User: The target is a bacterial HEPN domain-containing protein.

Target sequence: MIEPLGYLDFAKEILDSIPITEIKIRTAVNRAYYAVYLYAADKYSQAKGNDPSIEAIIRSHARFIKELKLEASQPLQTLGNQLNDLKQDREKADYEYRANVSKNSAQKSYFQALHIKQTVDTAFSSFIG

Starting minibinder sequence: QKKKFANLSQEEKYQAMVKFIREFYEKGGGKKKSDDFKKLAEEAEEEAAEALQNGDLEAAFAIMYGKFRNLFDREEFDEEFDKFLSKLQQ

Here is the predicted structure of the unmutated complex.
């Protein structure tokens, strides 16, 4: 068993490694995205009582993001927008093999992922007050 | 005689980020800022300062980057932030 945010720690480790390569850079973006996606999905499922119907929602990244944007809660809407933005970065890193993905771009993606984690913590701590 | 970024304290590194954002704002900062800019900026800085007080420079950077990226013209801010990041790596 692993914790989702362990992938975010790994993304940082990759970005700090020497020598840095574009494969490492792209991998770090991928790991950062999945780390905070899984973290958000886990917290969302817990907030919904771990209802089995939620598993179908969180299995699809696009569906989960859409559901978040439709929430009445402002922090959840923000989370949906943040995940959508970072998902686009991950798609570029994964599939646009002819593009250039710089270390600075991946560093910004990493900061976005950290900010998403903070948004998740805020969005789901409101139940306790 | 300029101190290299790698040798800066966490507080000095954070203040470099704050200085970057202030300088970007003073240069006109892209598109017109929101009517609530000062309030939102103060809230972002307070949140980031709390993270730094807890010893987490990266969390403070993430707050500052994430919040201010949304308060300015995103494309212009990201372009200038790339230059800032390049200086930090020297």
């Amino acid at each position: 068993m692993i914790e989702p945010l362990g992938y975010l720690d790994f993304a940082k480790e990759i970005l700090d490694s020497i020598p840095i390569t574009e494969i490492k850079i792209r991998t770090a973006v991928n790991r950062a995205y999945y780390a905070v996606y899984l973290y958000a999905a886990d917290k969302y499922s817990q907030a919904k009582g771990n209802d089995p119907s939620i598993e179908a929602i969180i299995r699809s990244h696009a569906r989960f993001i859409k559901e978040l944007k439709l929430e009445a809660s402002q922090p959840l809407q923000t989370l949906g927008n943040q995940l959508n933005d970072l998902k686009q970065d991950r798609e570029k890193a994964d599939y646009e093999y002819r593009a250039n993905v710089s270390k600075n771009s991946a560093q910004k993606s990493y900061f976005q992922a950290l900010h998403i984690k903070q948004t998740v913590d805020t969005a789901f701590s409101s139940f306790i007050g | 005689q300029k101190k290299k970024f790698a040798n800066l304290s966490q507080e000095e590194k954070y203040q470099a980020m704050v200085k970057f954002i202030r300088e970007f704002y003073e240069k006109g900062g892209g598109k017109k800022k929101s009517d609530d800019f000062k309030k939102l900026a103060e809230e972002a800085e307070e949140e980031a300062a709390e993270a730094l007080q807890n010893g987490d420079l990266e969390a403070a950077f993430a707050i500052m980057y994430g919040k201010f990226r949304n308060l300015f013209d995103r494309e212009e801010f990201d372009e200038e932030f790339d230059k800032f990041l390049s200086k930090l790596q020297q």

All structures and outcomes discussed here are computed predictions, not experimental measurements.

The first step is S86D, in the binder's helix 4. What happens?

Expert: Predicted binding is stronger, and this design becomes the template, the running best on which new mutations are made. Serine and aspartate both hydrogen bond to the target's N104, so the contacts alone don't explain the gain. The charged carboxylate may be a better acceptor for the asparagine's amide.

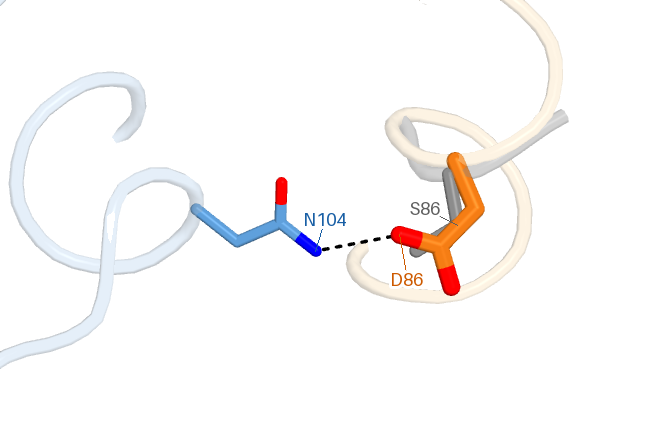
S86D beside the target's N104, with the old side chain in gray, the new one in orange and target residues in blue. Here and below, any dashes link polar atoms that lie close in one sampled model; the text goes by what most predictions agree on, which may be fewer bonds.

User: What about Y65H, in helix 3?

Expert: It comes out far behind in the prediction and is dropped. The tyrosine rests against the target's K108 and F111, whereas the histidine variant cannot be placed reliably on the target. A smaller, more polar ring probably covers the phenylalanine and the lysine's hydrocarbon stem poorly.

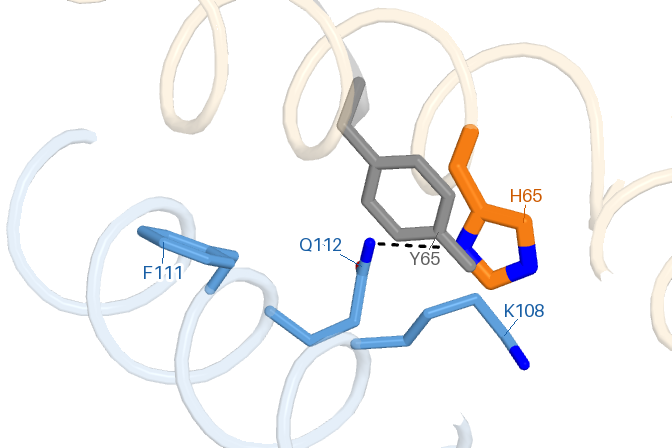
Y65H with the target's K108, F111 and Q112.

User: How does R69L, in the same helix, fare?

Expert: Predicted binding is weaker, so R69 stays. Arginine grazes the target's D85 and Q112, and leucine only Q112. The binder's D78 and L85 gain contacts with the target's K108, including a salt bridge from D78, but its Y65 comes away from the target's F111. Losing that aromatic packing may outweigh the gains.

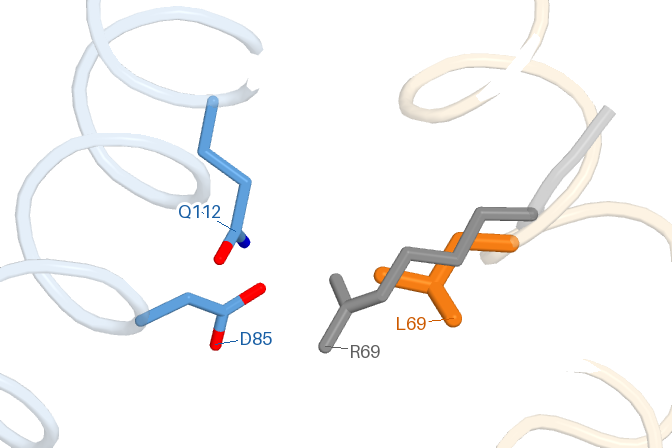
R69L with the target's D85 and Q112.

User: Suppose A62G in helix 3 is combined with R74M and L85A in helix 4?

Expert: The combination is predicted to be severely damaging and is discarded. In the template, A62 sits against the target's F111 and L114, R74 forms a salt bridge with the target's D85, and the binder's L85 lies along the target's N104 and Q107. The variant has no dependable bound arrangement. It gives up nonpolar surface and a charge, and glycine tends to loosen helices, but the blame can't be assigned to one mutation.

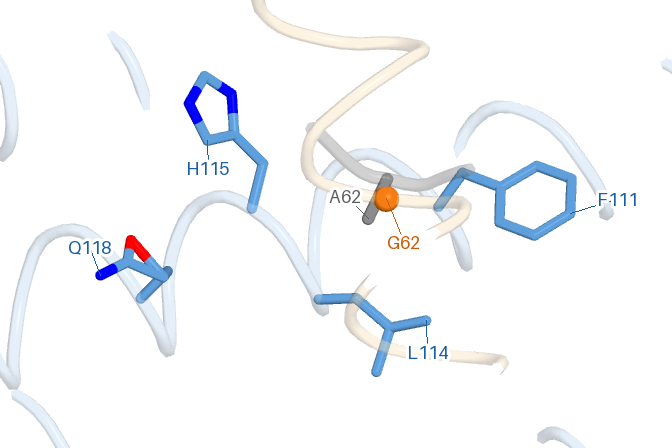
A62G with the target's F111, L114, H115 and Q118.

User: Back at position 86, what does D86Q do?

Expert: It is predicted to destabilize the complex greatly, so the template keeps D86. Aspartate hydrogen bonds to the target's N104, while with glutamine the binder's placement becomes uncertain. Since serine also makes that bond, the site seems to suit a short polar side chain, and glutamine may be too long.

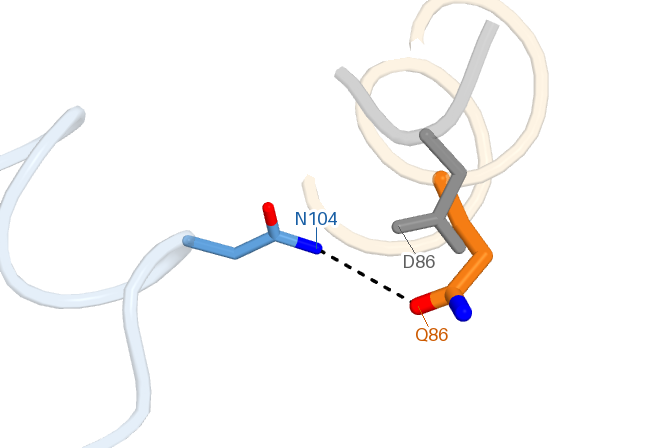
D86Q beside the target's N104.

User: And reversing a charge in helix 3, with K67E?

Expert: That comes out ahead in the prediction and joins the template. In the previous template the lysine only brushes the target's H115, but glutamate lies against it and forms a hydrogen bond. Either the closer contact or the removal of a positive charge near the histidine could account for the gain.

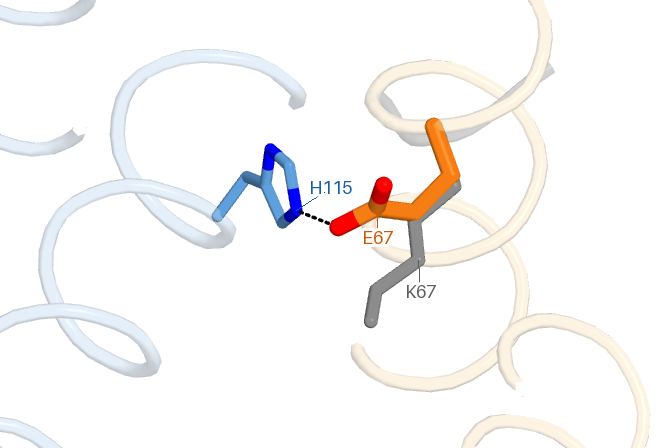
K67E beside the target's H115.

User: What comes of A59L in helix 3 together with L85F and Q89W in helix 4?

Expert: Predicted binding is much weaker, and the template is unchanged. L59 trades alanine's backbone hydrogen bond with the target's Q118 for packing against L114 and Q118. F85 keeps leucine's partners and adds the target's F111, while W89 abandons a hydrogen bond to the target's N104 to lean on Q107 and F111.

Elsewhere, the binder's I63 and F81 lose their packing against the target's Q118 and F111, respectively, and its D82 loses a backbone hydrogen bond to the target's N104. The new rings may crowd helix 4 out of position, though this step isolates no single cause.

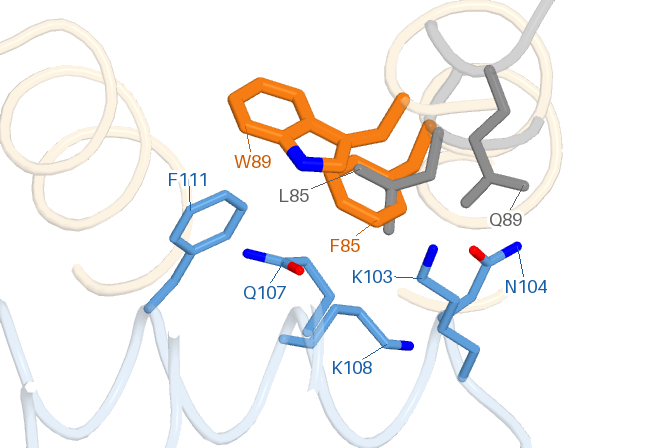
L85F and Q89W with the target's K103, N104, Q107, K108 and F111.

User: How about A59H by itself?

Expert: The mutation is predicted to be damaging and is not kept. Histidine presses against the target's Q118, but alanine's backbone hydrogen bond to that residue disappears, and the binder's neighboring E58 stops packing against the target's Y110. The rigid ring may nudge this part of helix 3 aside.

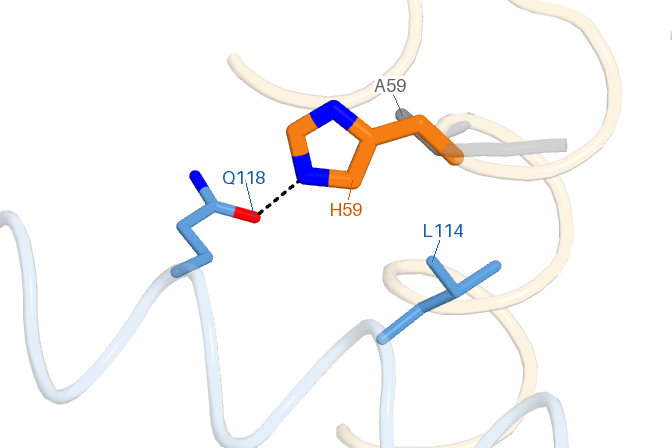
A59H with the target's L114 and Q118.

User: The next step combines Y14H in helix 1 with A59L and G66S in helix 3. What is the result?

Expert: Together they are predicted to stabilize the complex, and all three enter the template. L59 again exchanges the backbone hydrogen bond for packing against the target's L114 and Q118. S66 settles against the target's H115, which glycine hardly reaches. Position 14 has no persistent target contact before or after.

The added packing is a plausible cause, and replacing glycine may steady the helix, but no mutation can be credited alone. L59 is at least compatible with a gain, which points suspicion at L85F and Q89W in the earlier combination.

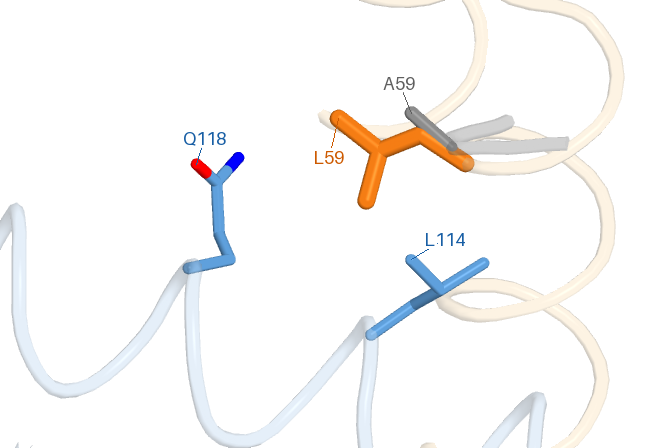
A59L with the target's L114 and Q118.

User: What does F81W do in helix 4?

Expert: It falls far behind in the prediction, so F81 remains. Both rings contact the target's K108 and F111, but with tryptophan the binder's D82 loses its backbone hydrogen bond to the target's N104. The larger ring probably fits only by displacing the helix.

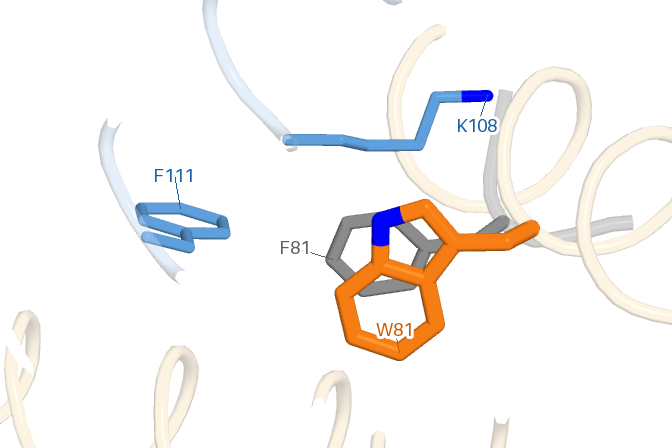
F81W with the target's K108 and F111.

User: And L85F on its own?

Expert: Predicted binding is weaker, and the template retains leucine. L85 lies against the target's N104 and Q107, whereas phenylalanine shifts to Q107 and F111. The backbone hydrogen bond from the binder's D82 to the target's N104 is lost again, suggesting that extra bulk on this face of helix 4 disturbs its seating.

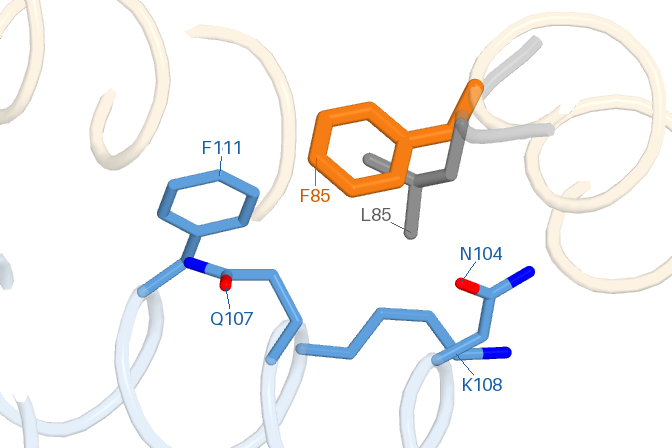
L85F with the target's N104, Q107, K108 and F111.

User: What about S9P, in a loop of the binder?

Expert: It is predicted to be tolerated, with no real gain, so S9 stays. Neither residue makes lasting contact with the target, and the loop apparently accommodates proline's restricted backbone.

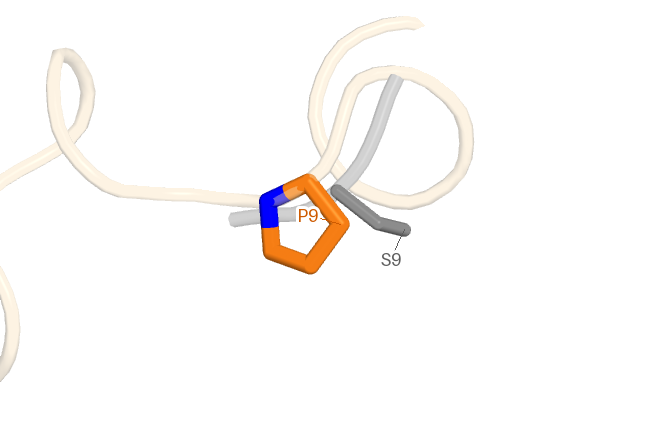
S9P, with no target residue near enough to be drawn.

User: How does Q15R, in helix 1, compare with the template?

Expert: The two come out about level in the prediction, and the mutation is not adopted. Neither glutamine nor arginine engages the target consistently, so the added charge presumably has no partner there.

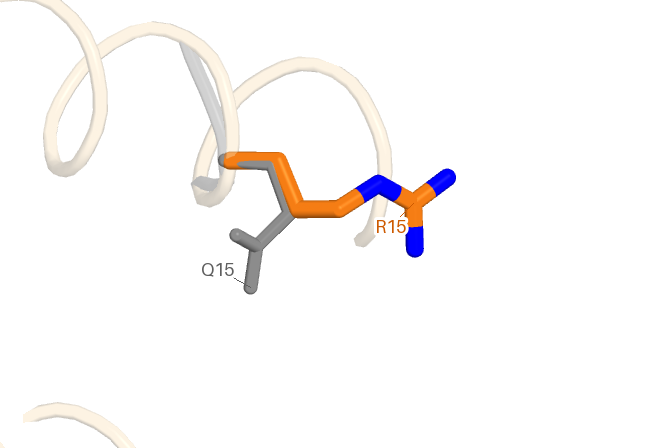
Q15R, with no target residue within drawing range.

User: What happens with I63A, in helix 3?

Expert: It is predicted to destabilize the complex, so I63 is retained. Isoleucine skims the target's H115 and Q118, alanine skims only H115, and the binder's E47 gains a hydrogen bond to that histidine. These contacts don't explain the loss well. Isoleucine may help support the binder's own fold.

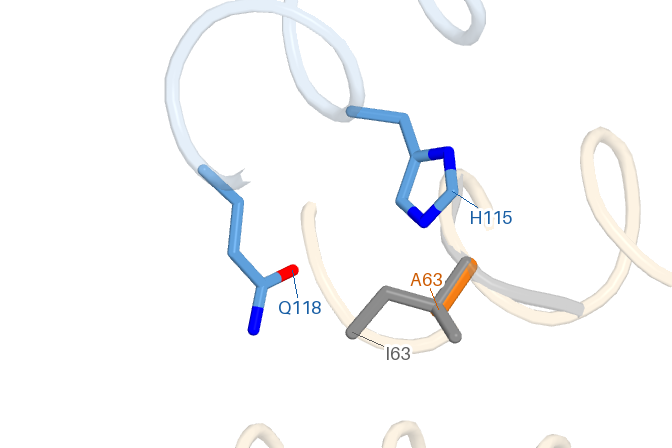
I63A with the target's H115 and Q118.

User: And next door, A62Y?

Expert: Predicted binding is far weaker, and alanine stays. Its methyl group nestles against the target's F111 and L114, while the tyrosine variant yields no trustworthy bound structure. The helix likely approaches the target too closely here to admit a ring.

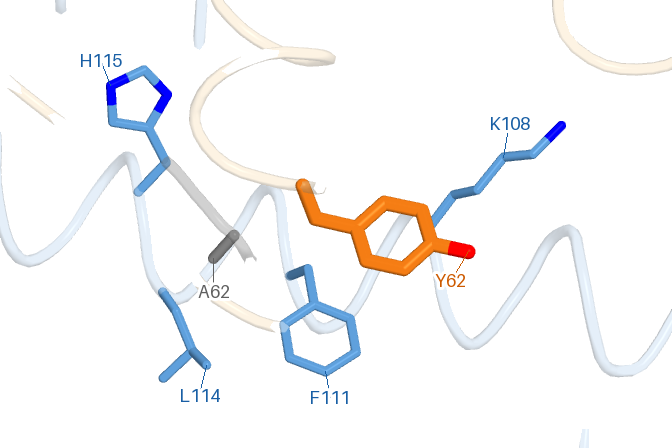
A62Y with the target's K108, F111, L114 and H115.

User: What is the effect of Q89N, in helix 4?

Expert: Predicted binding is essentially unchanged, and the template keeps Q89. Glutamine hydrogen bonds to the target's N104, which the shorter asparagine scarcely reaches. The binder's L59 also loses its packing against the target's L114. Neither contact appears decisive in this setting.

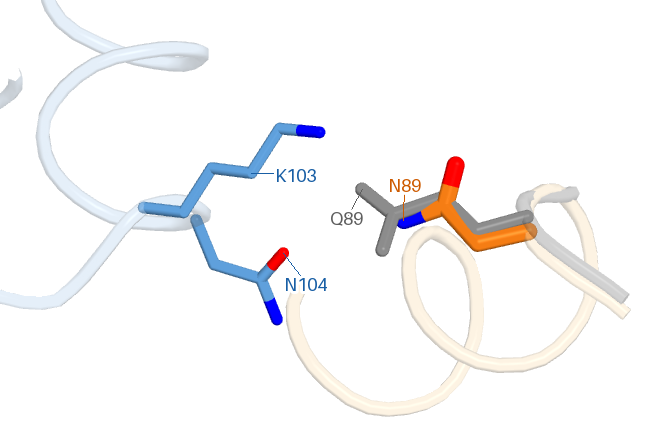
Q89N with the target's K103 and N104.

User: Returning to position 67, how does E67I fare?

Expert: It is predicted to be tolerated but brings no advantage, so E67 remains. Isoleucine still rests on the target's H115, without the hydrogen bond, and the binder's R69 gains a salt bridge to the target's D85. That bridge may compensate, or the benefit of K67E may come mainly from replacing lysine with a side chain that packs against the histidine.

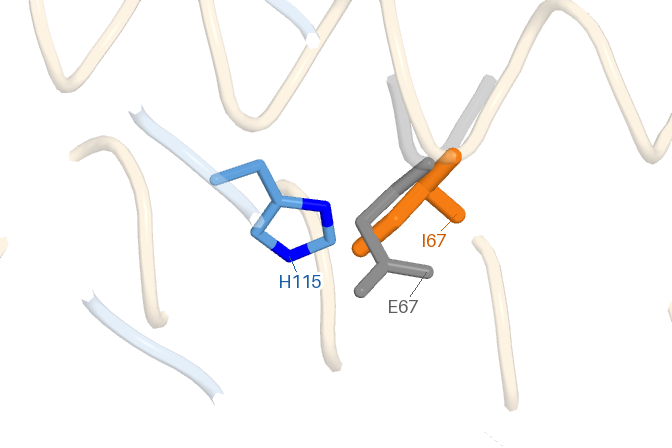
E67I beside the target's H115.

User: What about E58F, in helix 3?

Expert: This mutation is predicted to be highly damaging and is left out. Glutamate lies against the target's K12, Y110 and L114, forming a salt bridge with K12 and a hydrogen bond with Y110. Phenylalanine keeps only the packing against K12. Its ring can replace neither polar interaction, which probably explains the loss.

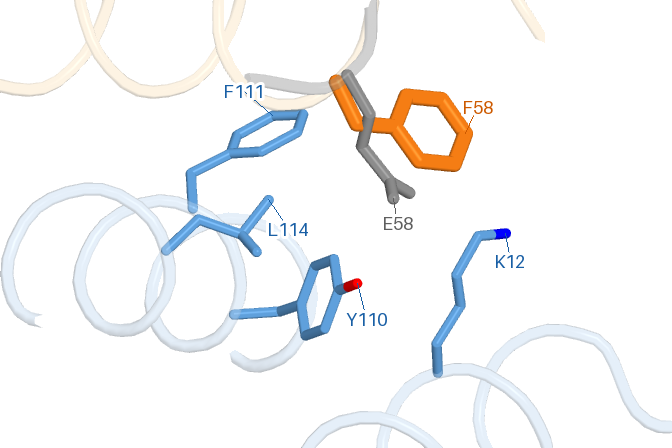
E58F with the target's K12, Y110, F111 and L114.

User: Which design is best overall?

Expert: The template carrying Y14H, A59L, G66S, K67E and S86D. Its predicted binding is much stronger than the starting design's, and its interface is modelled with confidence.

Final sequence: QKKKFANLSQEEKHQAMVKFIREFYEKGGGKKKSDDFKKLAEEAEEEAAEALQNGDLELAFAIMYSEFRNLFDREEFDEEFDKFLDKLQQ

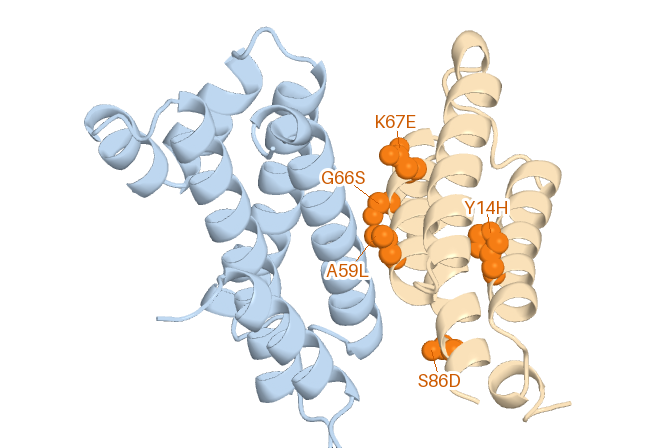
The whole final complex, with the target in pale blue, the binder in pale orange and side chains that differ from the start as orange spheres.

User: What does this target want from a binder?

Expert: The predictions favor a closely fitted, largely nonpolar core around the target's F111, supplied by the binder's F61, A62, Y65 and F81. Size appears critical: alanine is favored over tyrosine at 62, tyrosine over histidine at 65, and phenylalanine over tryptophan at 81. Nearby, leucine is preferred to phenylalanine at 85.

Around that core, they favor glutamate at binder position 58 for the target's K12 and Y110, and a short polar residue at 86, preferably aspartate, for the target's N104. Facing the target's H115, position 67 does well with glutamate or isoleucine. The binder's L59 and S66 add packing, though their benefit is seen only in combination. Its R74 and D82 form salt bridges with the target's D85 and K108, respectively, but neither is tested alone.

The predictions argue against extra bulk at binder positions 62, 81 and 85, phenylalanine at 58, histidine at 59 or 65, lysine at 67 and glutamine at 86. They also favor keeping I63 and R69, even though both touch the target only lightly.